# Substitutions in a minibinder against a Streptomyces DUF5959 protein

The starting design is a 64-residue minibinder that lays two of its strands against a DUF5959 family protein from an unclassified Streptomyces.

Target sequence: MVEDPIDLIRLEGDGNSVILRITGKEERKRPTEADCLVGEFVVDTPFVRGALETWVFPEDLRQWQQALDSLDAGQDLAWREGQRAPWLFIELDEDGRCQVTINDNSMSLTTMTVTVPLPDAWFDDAYRRLDLVWETWPMTED

Starting binder: QVQTLTQILLDPSDGKIYKVEAKAVGNTITITRTYIGDKADLDDDYDYPILGKYFVPPFELKNQ

The binder's first strand pairs backbone to backbone with target Leu109, Thr111 and Thr113. Its fourth strand and flanking residues pair with target Phe47, Arg49 and Ala51, and a long binder loop rests on target Ser106, Ser108 and Leu109. All structures and outcomes here are computed predictions, untested by experiment. Each round modifies the best design so far, the parent.

## Round 1: Q7H/F59Q

Binder Gln7 hydrogen-bonds to target Thr110, while binder Phe59 lies against target Val43, Val48, Gly50 and Thr110. With Q7H/F59Q, the predicted hold is far looser, and the parent stays. The variant cannot be placed reliably. An amide probably covers this largely nonpolar patch poorly, though the histidine may also contribute.

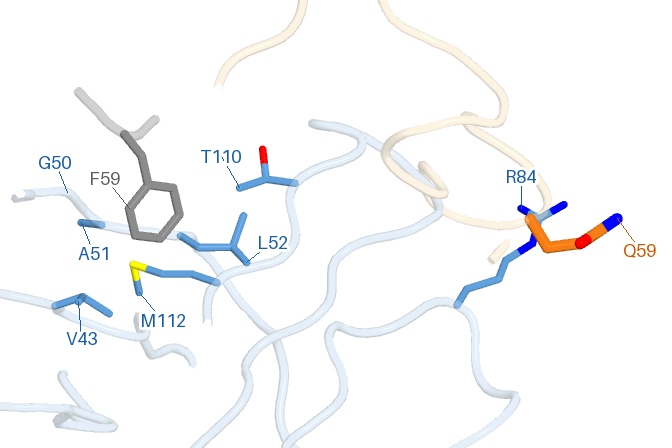
F59Q overlaid on the parent's pose near target Val43, Gly50 and Thr110, with the old side chain gray, the new one orange and target residues blue. In every panel, a dashed line is a polar contact in that particular model; a bond that most other predictions lack is treated as absent in the text.

## Round 2: Q3R/F59Y/E60D

Binder Gln3 hydrogen-bonds to target Asn16 and Thr45. Next to Phe59 on the binder's fourth strand, Glu60 forms a salt bridge with target Arg49. The prediction for Q3R/F59Y/E60D is severely impaired binding, so it is dropped. No dependable pose emerges. Aspartate's shorter reach, tyrosine's hydroxyl and arginine's bulk are all plausible costs.

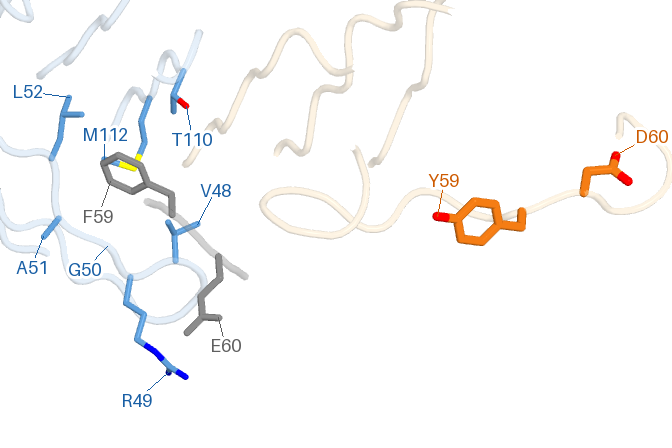
F59Y/E60D overlaid on the parent's pose, with target Val48, Arg49 and Thr110.

## Round 3: Q1E/E60W

Binder Gln1 only grazes target Arg97, whereas binder Glu60 meets target Arg49 through both backbone and side chain. Our model suggests that Q1E/E60W greatly hinders recognition, and the parent stands. The pose is uncertain, but the likelier culprit is tryptophan, which cannot supply the negative charge.

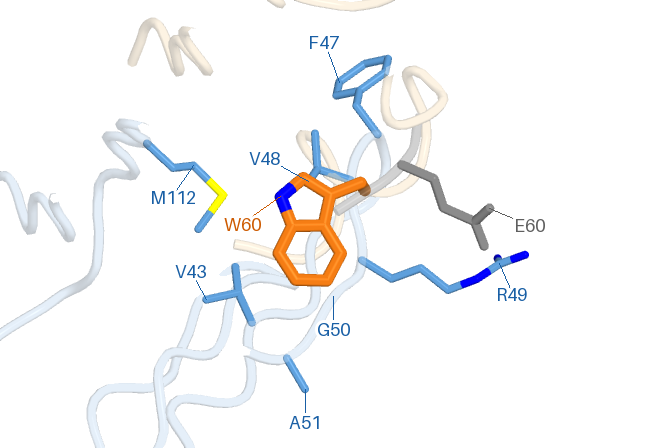
E60W overlaid on the parent's pose, with target Val48, Arg49 and Gly50.

## Round 4: L5A/F59W/L61F

Binder Leu5 contacts target Val48 and Met112, sharing the valine with binder Phe59; binder Leu61 brushes target Phe47 and Val48. With L5A/F59W/L61F, the computed hold is looser, and none is kept. There is no trustworthy pose to inspect. Shrinking one hydrophobic side chain and enlarging two may spoil their joint fit.

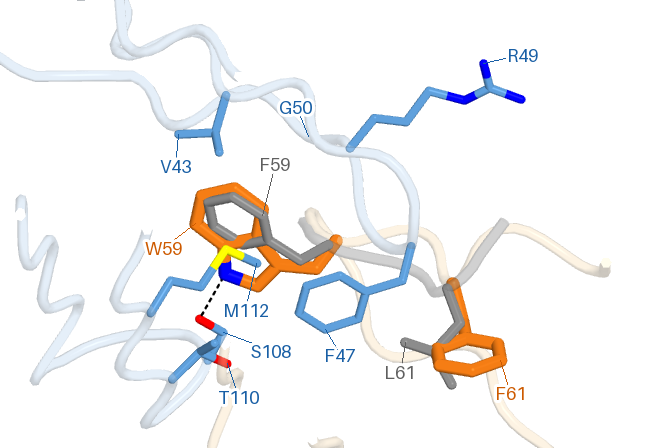
F59W/L61F with target Val43, Phe47 and Met112.

## Round 5: Q3E/E60K

Binder Gln3 offers its amide to target Asn16 and Thr45, and binder Glu60 its carboxylate to target Arg49. Q3E/E60K is predicted to impair binding badly and is discarded. Its placement is unresolved. Glutamate cannot donate a side-chain hydrogen bond, and lysine would face arginine with a like charge; either could matter.

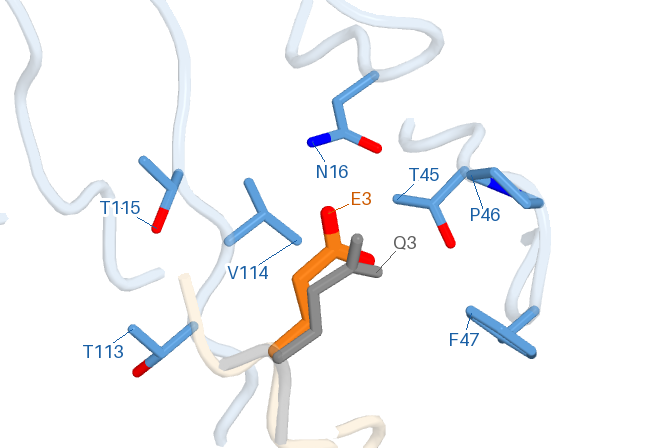
Q3E overlaid on the parent's pose, with target Asn16, Thr45 and Val114.

## Round 6: Q3K/L5M

Both positions lie on the binder's first strand, Gln3 against target Thr45 and Val114, Leu5 against target Val48 and Met112. The model suggests that Q3K/L5M strongly hinders recognition, leaving the parent unchanged. No convincing pose is found. Methionine stays hydrophobic, so suspicion leans toward losing the glutamine amide, without excluding a need for leucine's shape.

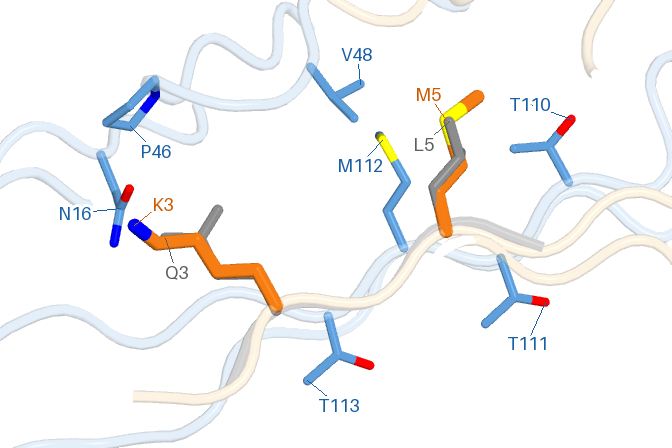
Q3K/L5M with target Asn16, Val48 and Met112.

## Round 7: A24S/V56K

Ala24, on the binder's second strand, touches target Phe47; Val56, in a binder loop, has no lasting target contact. With A24S/V56K, the predicted hold is tighter, and this becomes the parent.

Ser24 still meets the target ring, and Lys56 stays clear. Binder Gln3 and Leu5 now also reach target Phe47, and binder Gln1 leans on target Arg97. However, binder Leu5 leaves target Val48, and binder Gln7 and Ile8 lose their hydrogen bonds. The benefit may be an indirect settling around target Phe47, attributable to neither substitution alone.

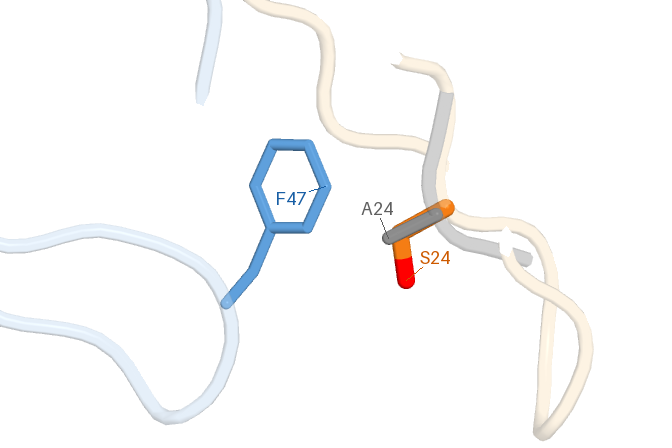
A24S beside target Phe47.

## Round 8: V2E/Y48F

Binder Val2 makes a backbone hydrogen bond to target Thr115, and binder Tyr48 rests on target Leu109. The prediction for V2E/Y48F is impaired binding, so the parent remains. Glu2 only skims the threonine. Phe48 keeps the leucine contact, but neighbouring binder Pro49 loses target Met107. The lost backbone bond or the missing tyrosine hydroxyl could be responsible.

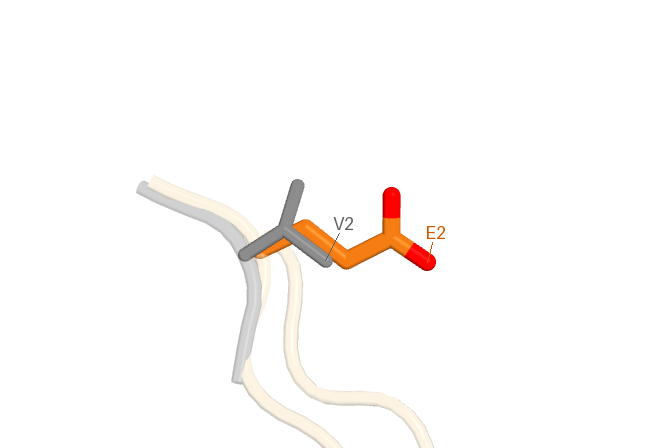
V2E, with no target residue near enough to draw.

## Round 9: I50L/L51F

In the binder's long loop, Ile50 contacts target Met107, Ser108 and Leu109, while Leu51 has no consistent partner. Our model suggests that I50L/L51F hardly affects recognition, and the parent is retained. Leu50 keeps the methionine and leucine contacts, Phe51 grazes target Leu109, and binder Gln1 loses its packing on target Arg97. This edge seems tolerant of hydrophobic swaps.

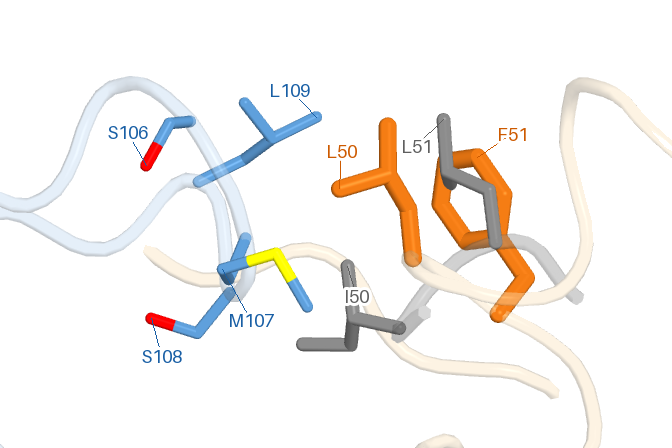
I50L/L51F with target Met107, Ser108 and Leu109.

## Round 10: V2E/P57Y

Binder Val2 has its backbone bond to target Thr115, and Pro57, in the loop before the binder's fourth strand, makes no regular contact. With V2E/P57Y, the computed hold is tighter, and both are carried forward.

Tyr57 lies against target Ser108, while Glu2 merely brushes target Thr113 and Thr115. Binder Gln7 and Ile8 recover their hydrogen bonds, and binder Gln1 trades packing for a hydrogen bond to target Arg97. Since V2E also appeared in the poorer round 8 variant, the new tyrosine is the likelier contributor, though it is never tried alone.

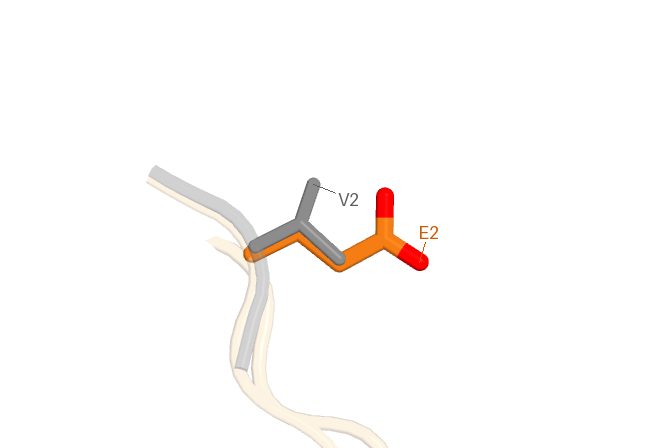
V2E, with no target residue within drawing distance.

## Round 11: Q7H/K23A/E60R

Binder Gln7 bonds to target Thr110, binder Lys23 skims target Phe47, and binder Glu60 pairs with target Arg49. Predicted binding for Q7H/K23A/E60R is heavily impaired, and the parent stays.

His7 touches the threonine without a hydrogen bond, Ala23 remains marginal, and Arg60 keeps the backbone pairing but loses the salt bridge. Binder Ile8 and Tyr46 also lose hydrogen bonds. Every replacement of binder Glu60 has accompanied a large setback, suggesting that both its charge and its reach matter.

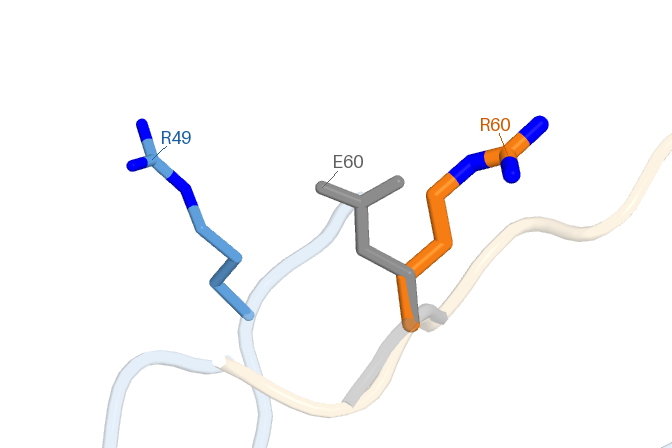
E60R beside target Arg49.

## Round 12: L5F/T6P

Binder Leu5 contacts target Met112, and binder Thr6 pairs through its backbone with target Thr111. The model suggests that L5F/T6P severely hinders recognition, so neither is kept. The pose cannot be trusted. Proline lacks a backbone NH and probably disrupts the strand pairing, while phenylalanine may add crowding.

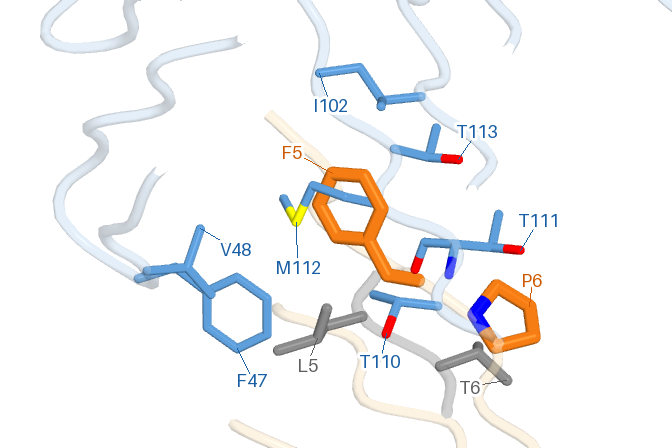
L5F/T6P overlaid on the parent's pose, with target Thr111, Met112 and Thr113.

## Round 13: I8T/I29P/I50D

Binder Ile8 pairs with and lies against target Leu109. Ile29, on the binder's third strand, touches target Phe47, and binder Ile50 no longer has a stable contact in this parent. With I8T/I29P/I50D, the predicted hold is tighter, making this the parent.

Thr8, β-branched like isoleucine, preserves both interactions. Pro29 still meets the target ring, Asp50 stays off the target, and binder Phe59 gains contact with target Val48. These small differences do not clearly explain the improvement.

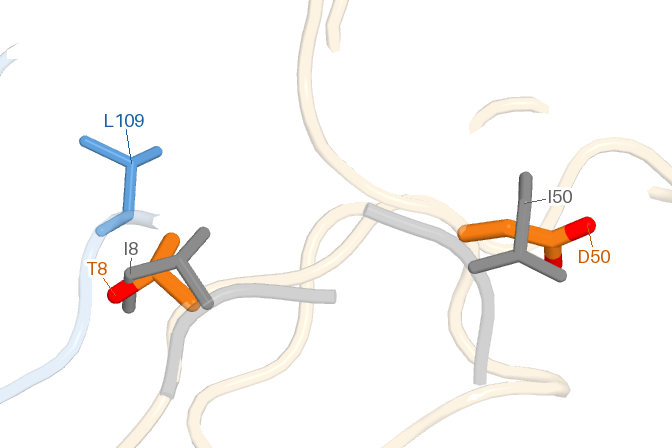
I8T/I50D with target Leu109.

## Round 14: A22F/P49G

Ala22, on the binder's second strand, just reaches target Phe47, and binder Pro49 sits on target Ser108 and Leu109. The prediction for A22F/P49G is greatly impaired binding, and it is set aside.

Phe22 gains contact with target Phe47 and Val48, but Gly49 comes away. Binder Tyr46 and Tyr48 both lose target Leu109, and the former also loses its bond to target Ser106. Flexible glycine plausibly loosens the loop, a loss that added packing elsewhere does not repay.

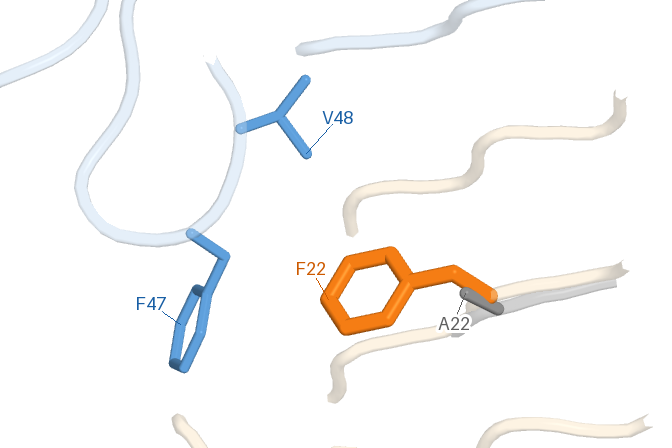
A22F with target Phe47 and Val48.

## Round 15: L10Y/K62R

Binder Leu10 makes no sustained contact. Binder Lys62 forms a salt bridge with target Asp44 and hydrogen-bonds to the backbones of target Thr45 and Phe47, close to the like charge of target Arg49. Our model suggests that L10Y/K62R hinders recognition, so the parent stands.

Tyr10 stays clear, and Arg62 preserves these interactions while also touching target Pro46. Target Val48 exchanges binder Phe59 for binder Leu5. The contacts offer no clear reason for the decline.

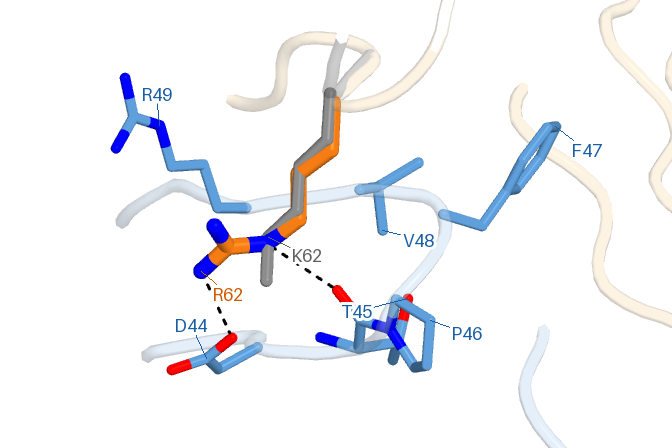
K62R with target Asp44, Thr45, Phe47 and Arg49.

## Round 16: Q1N/K62P

Binder Gln1 brushes target Asp14 and Arg97, while binder Lys62 engages the target from Asp44 to Arg49. With Q1N/K62P, the computed hold is far looser, and the parent is kept.

The pose shifts. Asn1 touches target Thr115, Pro62 has no lasting contact, binder Gln3 loses target Thr45, and binder Tyr57 loses target Ser108. Proline offers neither charge nor hydrogen-bond donor, which probably releases this end of the interface.

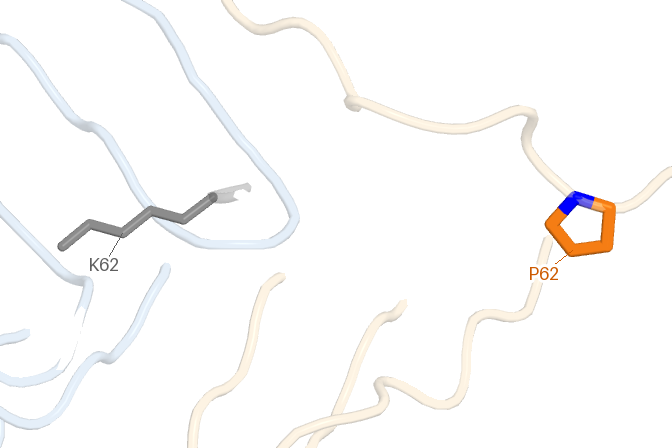
K62P with the old binder overlaid on the new pose, and no target residue near enough to draw.

## The final design

The best design comes from round 13 and carries V2E/I8T/A24S/I29P/I50D/V56K/P57Y. Its interface is modelled confidently, and its predicted binding is far better than the starting design's.

Final binder: QEQTLTQTLLDPSDGKIYKVEAKSVGNTPTITRTYIGDKADLDDDYDYPDLGKYFKYPFELKNQ

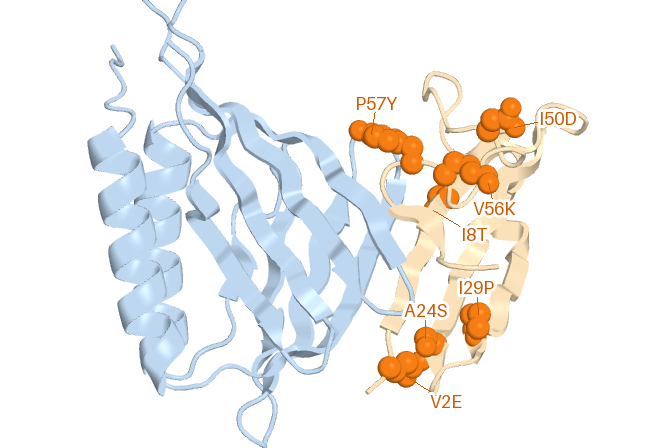
The final complex, with the target pale blue, the binder pale orange and the substituted side chains as orange spheres.

## What this target wants

The predictions favor two paired strands: binder positions 4, 6 and 8 against target Thr113, Thr111 and Leu109, and binder positions 58, 60 and 62 against target Ala51, Arg49 and Phe47. For nonpolar packing, they favor binder Leu5 on target Met112 and binder Phe59 over target Val43, Val48 and Met112. The preferred polar partners are binder Gln3 for target Asn16 and Thr45, Gln7 for target Thr110, Glu60 for target Arg49, and Lys62 for target Asp44.

At the margins, the predictions favor keeping binder Tyr46, Tyr48 and Pro49 on target Leu109, with binder Tyr57 against target Ser108. Small side chains at binder positions 24 and 29 suffice beside target Phe47.

They disfavor proline at binder positions 6 and 62, glycine at 49, charge at 3, resizing 5 or 59, and shortening or removing the acid at 60. Because substitutions always came in combination, each single-position preference remains an inference.